Client: My target is a non-specific protein-tyrosine kinase from Bacillales, possibly one domain of it: MLRLNDMLITESNPSSYISESFRSLRTYIRQQVVGQKDRGTVLLLTSPESGAGKTTMIANIGVSFAQEGKKVALVDCNLHKPALHEIFGMENTGGLSAYLRGGASSKSIVRHGGLELSVVPGGDSLYNAADLLGSERMAELLEELKREYDIILLDSAPALNYTDARLIAGLTDGVILVAKHGRTKREDLRKTKQLMEQASATLVGIVMNQVK

The starting design is a 68-residue minibinder: NNDDDLIIVVFIIFYEFEGREYLFAKFGKYKTMEEVEAGLKAFKKEVKAFFDDEGPDDNMEVDVFIYN

Here is the predicted structure of the unmutated complex.
């Protein structure tokens, strides 16, 4: 199934307002991120709780950067409930979990997602996911990706339910919080911001999805 | 049928607080421009409430993108 085509309605419908909305958002995200010369930028997207539309948001932002000609990597760090592979219509085999356990190379876990966009699926769930996501091996992966890609977007488990996002945040260049209007509580967003800042991460911004 | 007539918007707010600038973005779908305007007003209030800021809007830069 063409999950990518469903997400990329722009090529078969160039006047799509949804695609224009993500192009607008891309511009402002770029303004908030200080790029390093000859190295890519790593951004973590997270939410206080599940159901905010974070994974779809990541995919659309990533595709928008790729349409601009950037080399993009999307990494599914939600090892509890990985979903990026579903959006891109690929298998959830190997992936980040296999790399973190030491059984796979960084090159073997990267999948082509169309354009200049690559996807690292989450792979099998890990009971010790937080420990591995905060490990030196994870940091090594991100440094390698920064040498090859312009933009690296990390999908994560919900920040108030799991420690995973806090442990990854310190390895990133910035954090974007995703919220669902009318559902995500303001206090939970503020708590999530506090947790990211306590992990020495820079909050880049907050993106709110419209409820229905 | 009503979905075909919806107005799609992106509200962008740059909000300055304690020497830092924050990006707030909200995707919205509305039936009328009156609802878009109310939606923006509500979004500005949400941003200020996030920081417990009850003052005037001097620390906001607002951009609105409207797609019919």
């Amino acid at each position: 199934m063409l999950r990518l085509n469903d997400m990329l309605i722009t090529e078969s419908n160039p006047s799509s307002y949804i695609s224009e909305s993500f192009r607008s958002l891309r511009t402002y995200i770029r303004q908030q991120v200080v790029g390093q010369k000859d190295r890519g930028t790593v951004l973590l997207l997270t939410s206080p709780e599940s159901g905010a539309g974070k994974t779809t948001m990541i995919a659309n932002i990533g595709v928008s950067f790729a349409q601009e000609g950037k080399k993009v990597a999307l990494v599914d760090c939600n090892l509890h409930k990985p979903a990026l592979h579903e959006i891109f219509g690929m298998e959830n085999t190997g992936g980040l979990s296999a790399y973190l356990r030491g059984g796979a190379s960084s090159k073997s876990i990267v999948r082509h997602g169309g354009l200049e966009l690559s996807v690292v699926p989450g792979g099998d769930s890990l009971y010790n996911a937080a420990d591995l996501l905060g490990s030196e091996r994870m940091a090594e992966l991100l440094e390698e990706l920064k040498r090859e890609y312009d933009i690296i977007l990390l999908d994560s488990a919900p920040a108030l339910n799991y420690t995973d996002a806090r442990l990854i945040a310190g390895l990133t260049d910035g954090v974007i919080l995703v919220a669902k209007h009318g559902r995500t509580k303001r206090e939970d967003l503020r708590k999530t911001k506090q947790l990211m800042e306590q992990a020495s991460a820079t909050l880049v911004g907050i993106v709110m999805n419209q409820v229905k | 049928n009503n979905d075909d007539d919806l107005i799609i918007v992106v509200f962008i707010i740059f909000y300055e607080f304690e020497g830092r600038e924050y990006l707030f973005a909200k995707f919205g779908k509305y039936k009328t421009m009156e609802e878009v305007e109310a939606g923006l007003k509500a979004f500005k209030k949400e941003v200020k409430a996030f920081f417990d800021d009850e003052g005037p809007d001097d620390n906001m830069e607002v951009d609105v993108f409207i797609y019919n």

How does it sit?

Consultant: Every structure and outcome here is a model prediction, not a measurement. The binder's second strand pairs, backbone to backbone, with the target's Val204 to Gln210. Its first and third strands face the target helix bearing Tyr17 and Tyr28, while its own helix reaches the target's His181 and Arg190.

Client: Rank F43Y with D52H against the start: which binds more strongly?

Consultant: The start is predicted to. Its Phe43 rests on the target's Met208, and its Asp52 forms a salt bridge with the target's Arg190. The variant has no reliable pose, but the added hydroxyl or the lost charge could be responsible.

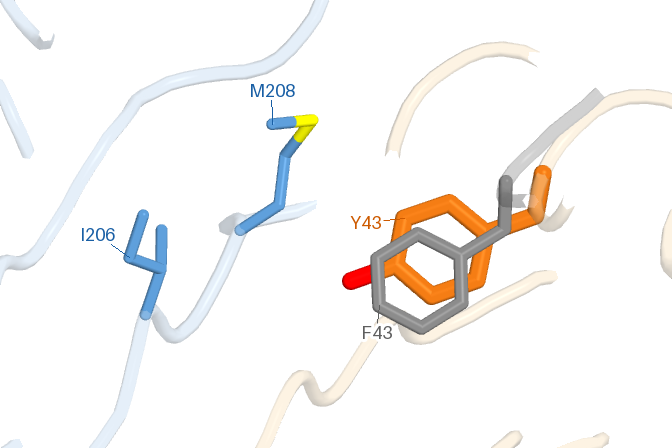
F43Y beside the target's Ile206 and Met208, with the old side chain gray, the new one orange and target residues blue. Dashes in these pictures mark polar contacts in a single prediction; the text goes by what most predictions agree on, which may be fewer bonds.

Client: Consider F27I with A49D. Does that raise, lower or preserve binding?

Consultant: It lowers predicted binding. The binder's Phe27 nestles among the target's Ser21, Phe22, Leu25, Met57 and Val207, and binder Ala49 touches target Arg186. The new contacts are uncertain; isoleucine may underfill the pocket, or aspartate may unsettle the binder's helix.

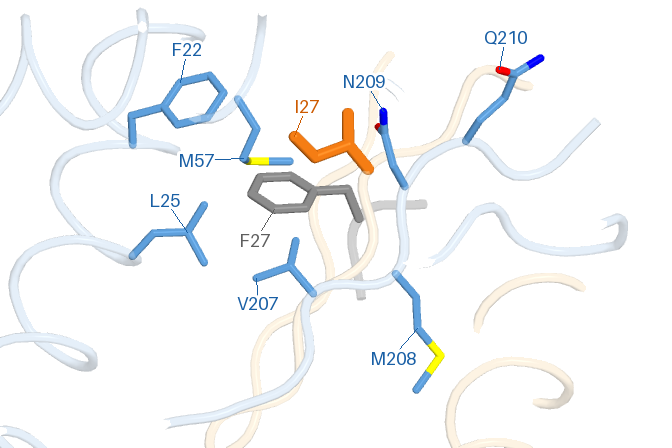
F27I with the target's Phe22, Leu25, Met57 and Val207.

Client: Should I prioritize L23H with D52Q?

Consultant: No, expected binding falls. The binder's Leu23 lies against the target's Tyr28, Ile29 and Gln32. Histidine is more polar, and glutamine cannot keep the salt bridge to target Arg190. Either could matter, but the variant cannot be placed with confidence.

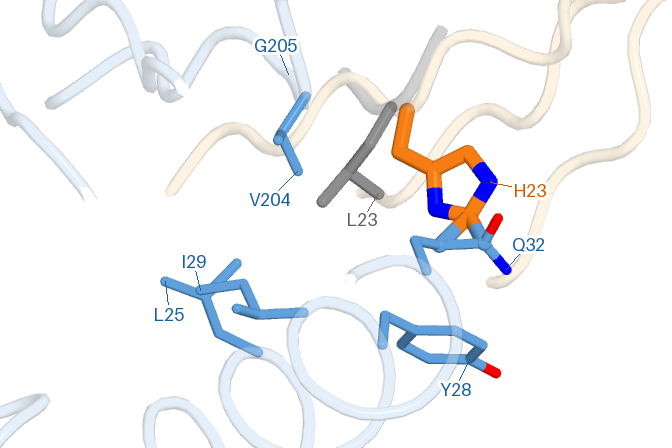
L23H with the target's Leu25, Tyr28, Ile29 and Gln32.

Client: How does I8K with E21R rank against the start?

Consultant: The variant is predicted to be far stronger and becomes the running best. The binder's Lys8 leans on target Tyr17, as isoleucine did. Binder Glu21 only grazed target Gln32, whereas Arg21 has a backbone hydrogen bond with it; binder Asn68 loses its bond to target Tyr17. These contacts hardly explain so large a gain. Making an acidic binder less negative may help, but neither substitution is isolated.

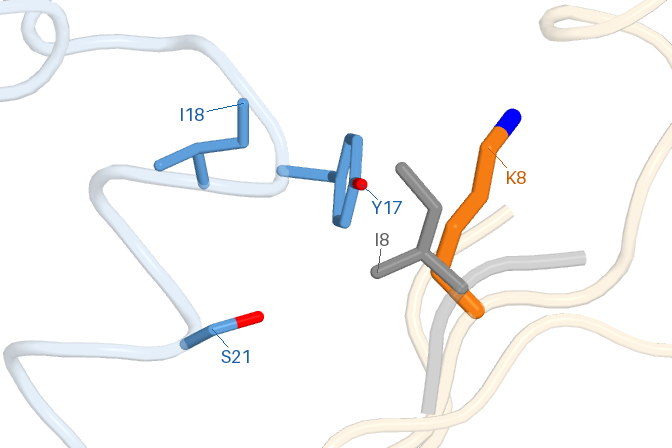
I8K with the target's Tyr17, Ile18 and Ser21.

Client: Does adding G28A raise, lower or preserve binding?

Consultant: Predicted binding is about preserved, so the running best stands. The binder's Gly28 skims target Gln210, and alanine only brushes that residue and target Tyr17.

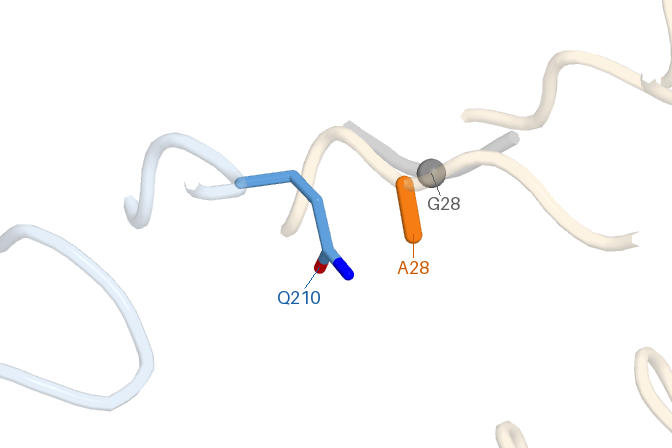
G28A with the target's Gln210.

Client: Does I12W with F24H deserve priority?

Consultant: No, computed binding falls sharply. The binder's Ile12 meets target Tyr28, and binder Phe24 covers target Ile206. Without a trustworthy pose, I can only infer that tryptophan crowds the target helix or histidine suits the nonpolar contact poorly.

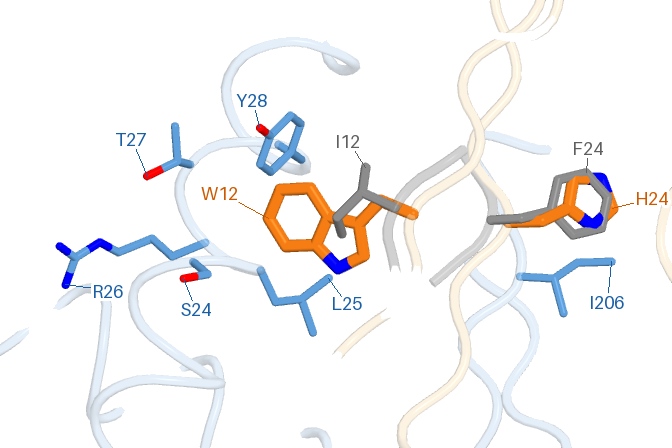
I12W and F24H laid onto the earlier design's pose, with the target's Leu25, Tyr28 and Ile206.

Client: Which is stronger, D63P with Y67F or the running best?

Consultant: The running best, by a wide predicted margin. The binder's Asp63 hydrogen-bonds to target Tyr28, and binder Tyr67 to the target's Ser24 and Glu20 backbone. The substitutions remove those polar groups, and proline may distort the third strand. How this variant sits is unresolved.

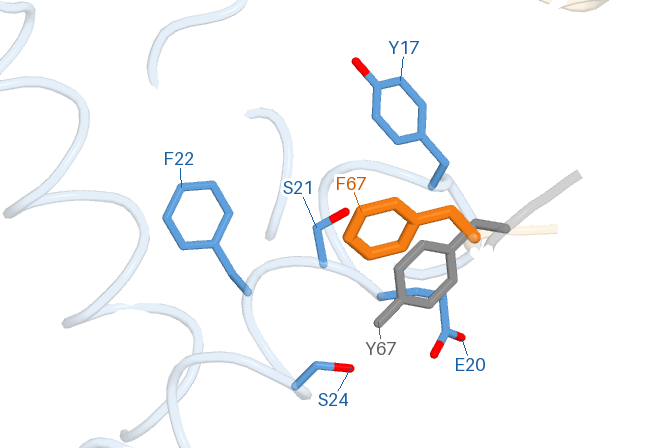
Y67F laid onto the earlier design's pose, with the target's Tyr17, Glu20, Ser21 and Ser24.

Client: Consider Y22Q with A25M. What happens to binding?

Consultant: It drops steeply in the prediction, and no dependable pose emerges. The binder's Tyr22 lies on the target's Lys193 and Leu203, while binder Ala25 faces target Val207 within the strand pairing. Methionine may not fit there, or glutamine may replace the ring poorly.

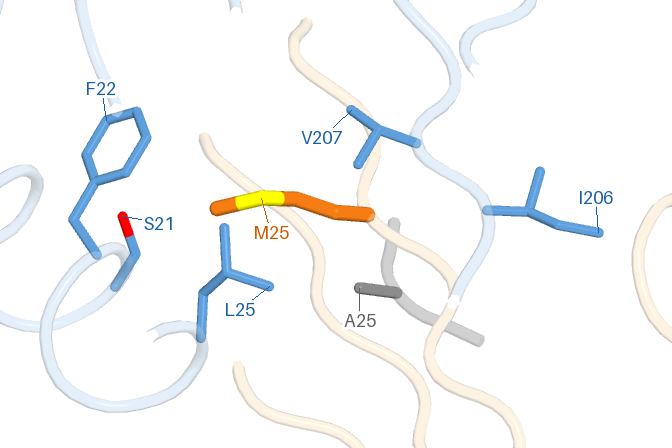
A25M with the target's Phe22, Leu25, Ile206 and Val207.

Client: Should I prioritize L23V with F27A?

Consultant: No, modelled binding is far weaker. Both substitutions shrink binder side chains, one by the target's Ile29 and one by its Phe22. The geometry is uncertain, but lost hydrophobic packing is a plausible cause.

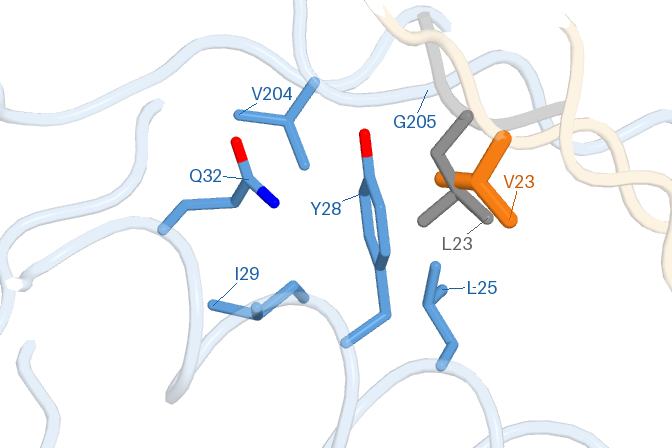
L23V with the target's Leu25, Tyr28, Ile29 and Gln32.

Client: Rank K26L against the running best.

Consultant: The variant appears stronger in the prediction and is carried forward. The binder's Lys26 hydrogen-bonded to target His181. Leucine gives that up, stays against the target's His181 and Met208, and adds its Gln210. A nonpolar side chain probably suits the methionine better. Elsewhere, binder Tyr30, Glu46 and Phe50 gain packing, while binder Tyr67 loses its bond to target Glu20.

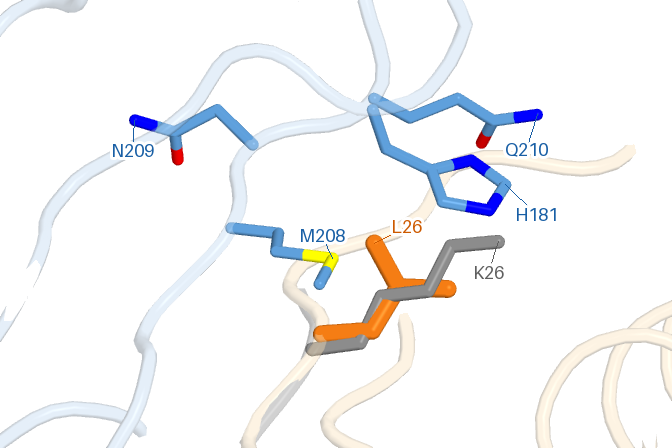
K26L with the target's His181, Met208 and Gln210.

Client: Does F27I with F50Y raise, lower or preserve binding?

Consultant: It greatly lowers predicted binding. The binder's Ile27 keeps the backbone pairing but loses the ring's contacts with the target's Ser21, Leu25 and Val207. Binder Tyr50 retains phenylalanine's contacts around target Leu189. An underfilled pocket seems likely, though the new hydroxyl may also cost something.

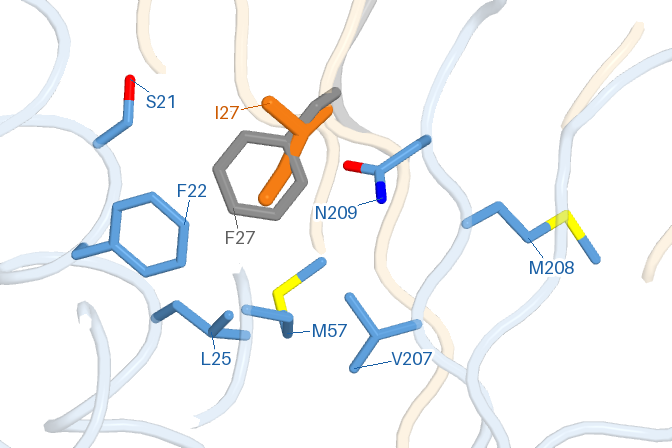
F27I with the target's Ser21, Phe22, Leu25, Met57 and Val207.

Client: Should I prioritize G28A now that the binder has Leu26?

Consultant: There is no particular reason; expected binding is essentially unchanged, and it is not kept. Alanine settles against target Gln210, but binder Tyr30 loses that contact, perhaps an even trade.

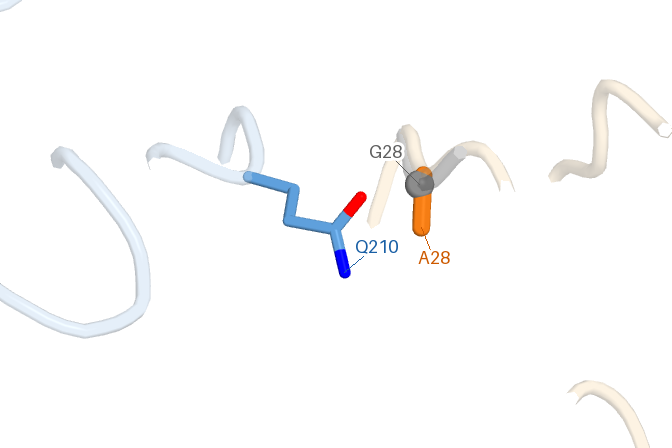
G28A beside the target's Gln210.

Client: How does I12Q with F14H rank?

Consultant: The running best is predicted to bind more strongly. Its Ile12 and Phe14 both press on target Tyr28. In the variant the pose shifts: glutamine hydrogen-bonds to the target's Ser21 backbone and histidine to its Ser24, while binder Leu23 also leaves Tyr28. The new bonds apparently do not repay the lost packing.

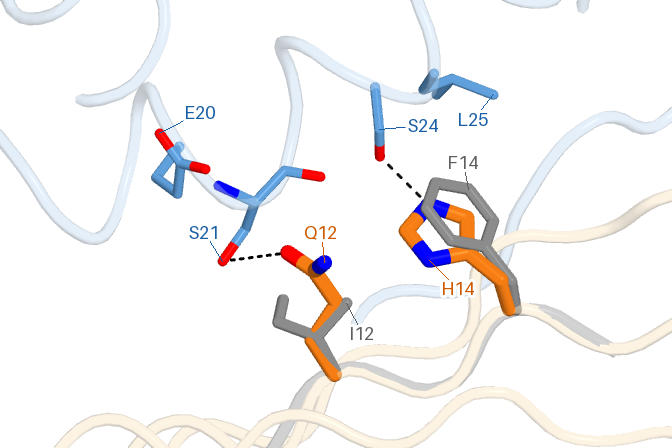
F14H and I12Q, with the old binder laid onto the new pose, near the target's Glu20, Ser21, Ser24 and Leu25.

Client: Consider F14V with G28A. What happens to binding?

Consultant: Predicted binding rises, making this the running best. The binder's Val14 keeps target Tyr28 but drops phenylalanine's contacts with target Gln31 and Gln32. Binder Ala28 again meets target Gln210, binder Phe27 gains target Asn209, and binder Tyr67 regains its bond to target Glu20. Since G28A alone is neutral, F14V seems to matter, by itself or in combination, perhaps because valine favors strands.

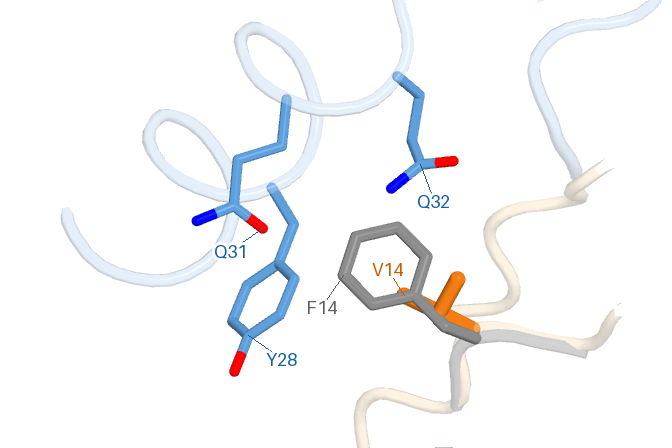
F14V with the target's Tyr28, Gln31 and Gln32.

Client: Should I prioritize L23Y with K29Q?

Consultant: No, computed binding falls a long way. The binder's Tyr23 leaves target Tyr28, which leucine touched, and reaches the target's Leu25, Ile176 and Val207. Binder Gln29 keeps lysine's backbone bond to target Gln210. Tyrosine may be too bulky or polar for that recess, though its effect is not isolated.

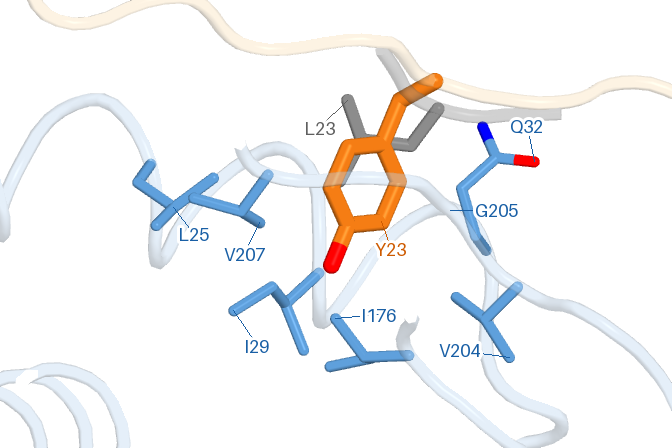
L23Y with the target's Leu25, Ile29, Ile176 and Val207.

Client: Which design is best overall?

Consultant: The one carrying I8K, F14V, E21R, K26L and G28A, predicted to bind far more strongly than the start, with a confidently modelled interface: NNDDDLIKVVFIIVYEFEGRRYLFALFAKYKTMEEVEAGLKAFKKEVKAFFDDEGPDDNMEVDVFIYN

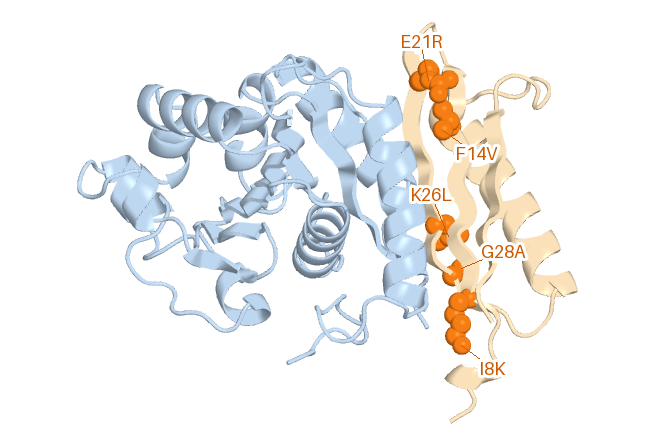
The final complex, target pale blue and binder pale orange, with side chains that differ from the start as orange spheres.

Client: What does this target want from a binder?

Consultant: The predictions favor a strand paired along the target's Val204 to Gln210, carrying well-fitted nonpolar side chains: medium-sized Leu23, small Ala25, Leu26 rather than lysine, and aromatic Phe27. The binder's Ile12 and Val14 supply compact hydrophobic cover for target Tyr28, and binder Tyr22, Phe24, Phe43 and Phe50 add aromatic packing. Around that core, they favor keeping the binder's Asp52 for its salt bridge, its Asp63 and Tyr67 for hydrogen bonds, and its Lys8 and Arg21 as a pair.

They disfavor shrinking the binder's Phe27, resizing its Leu23, enlarging its Ile12 or Ala25, and putting polar groups into nonpolar contacts. Those cautions come from paired substitutions, so each is an inference about the individual position.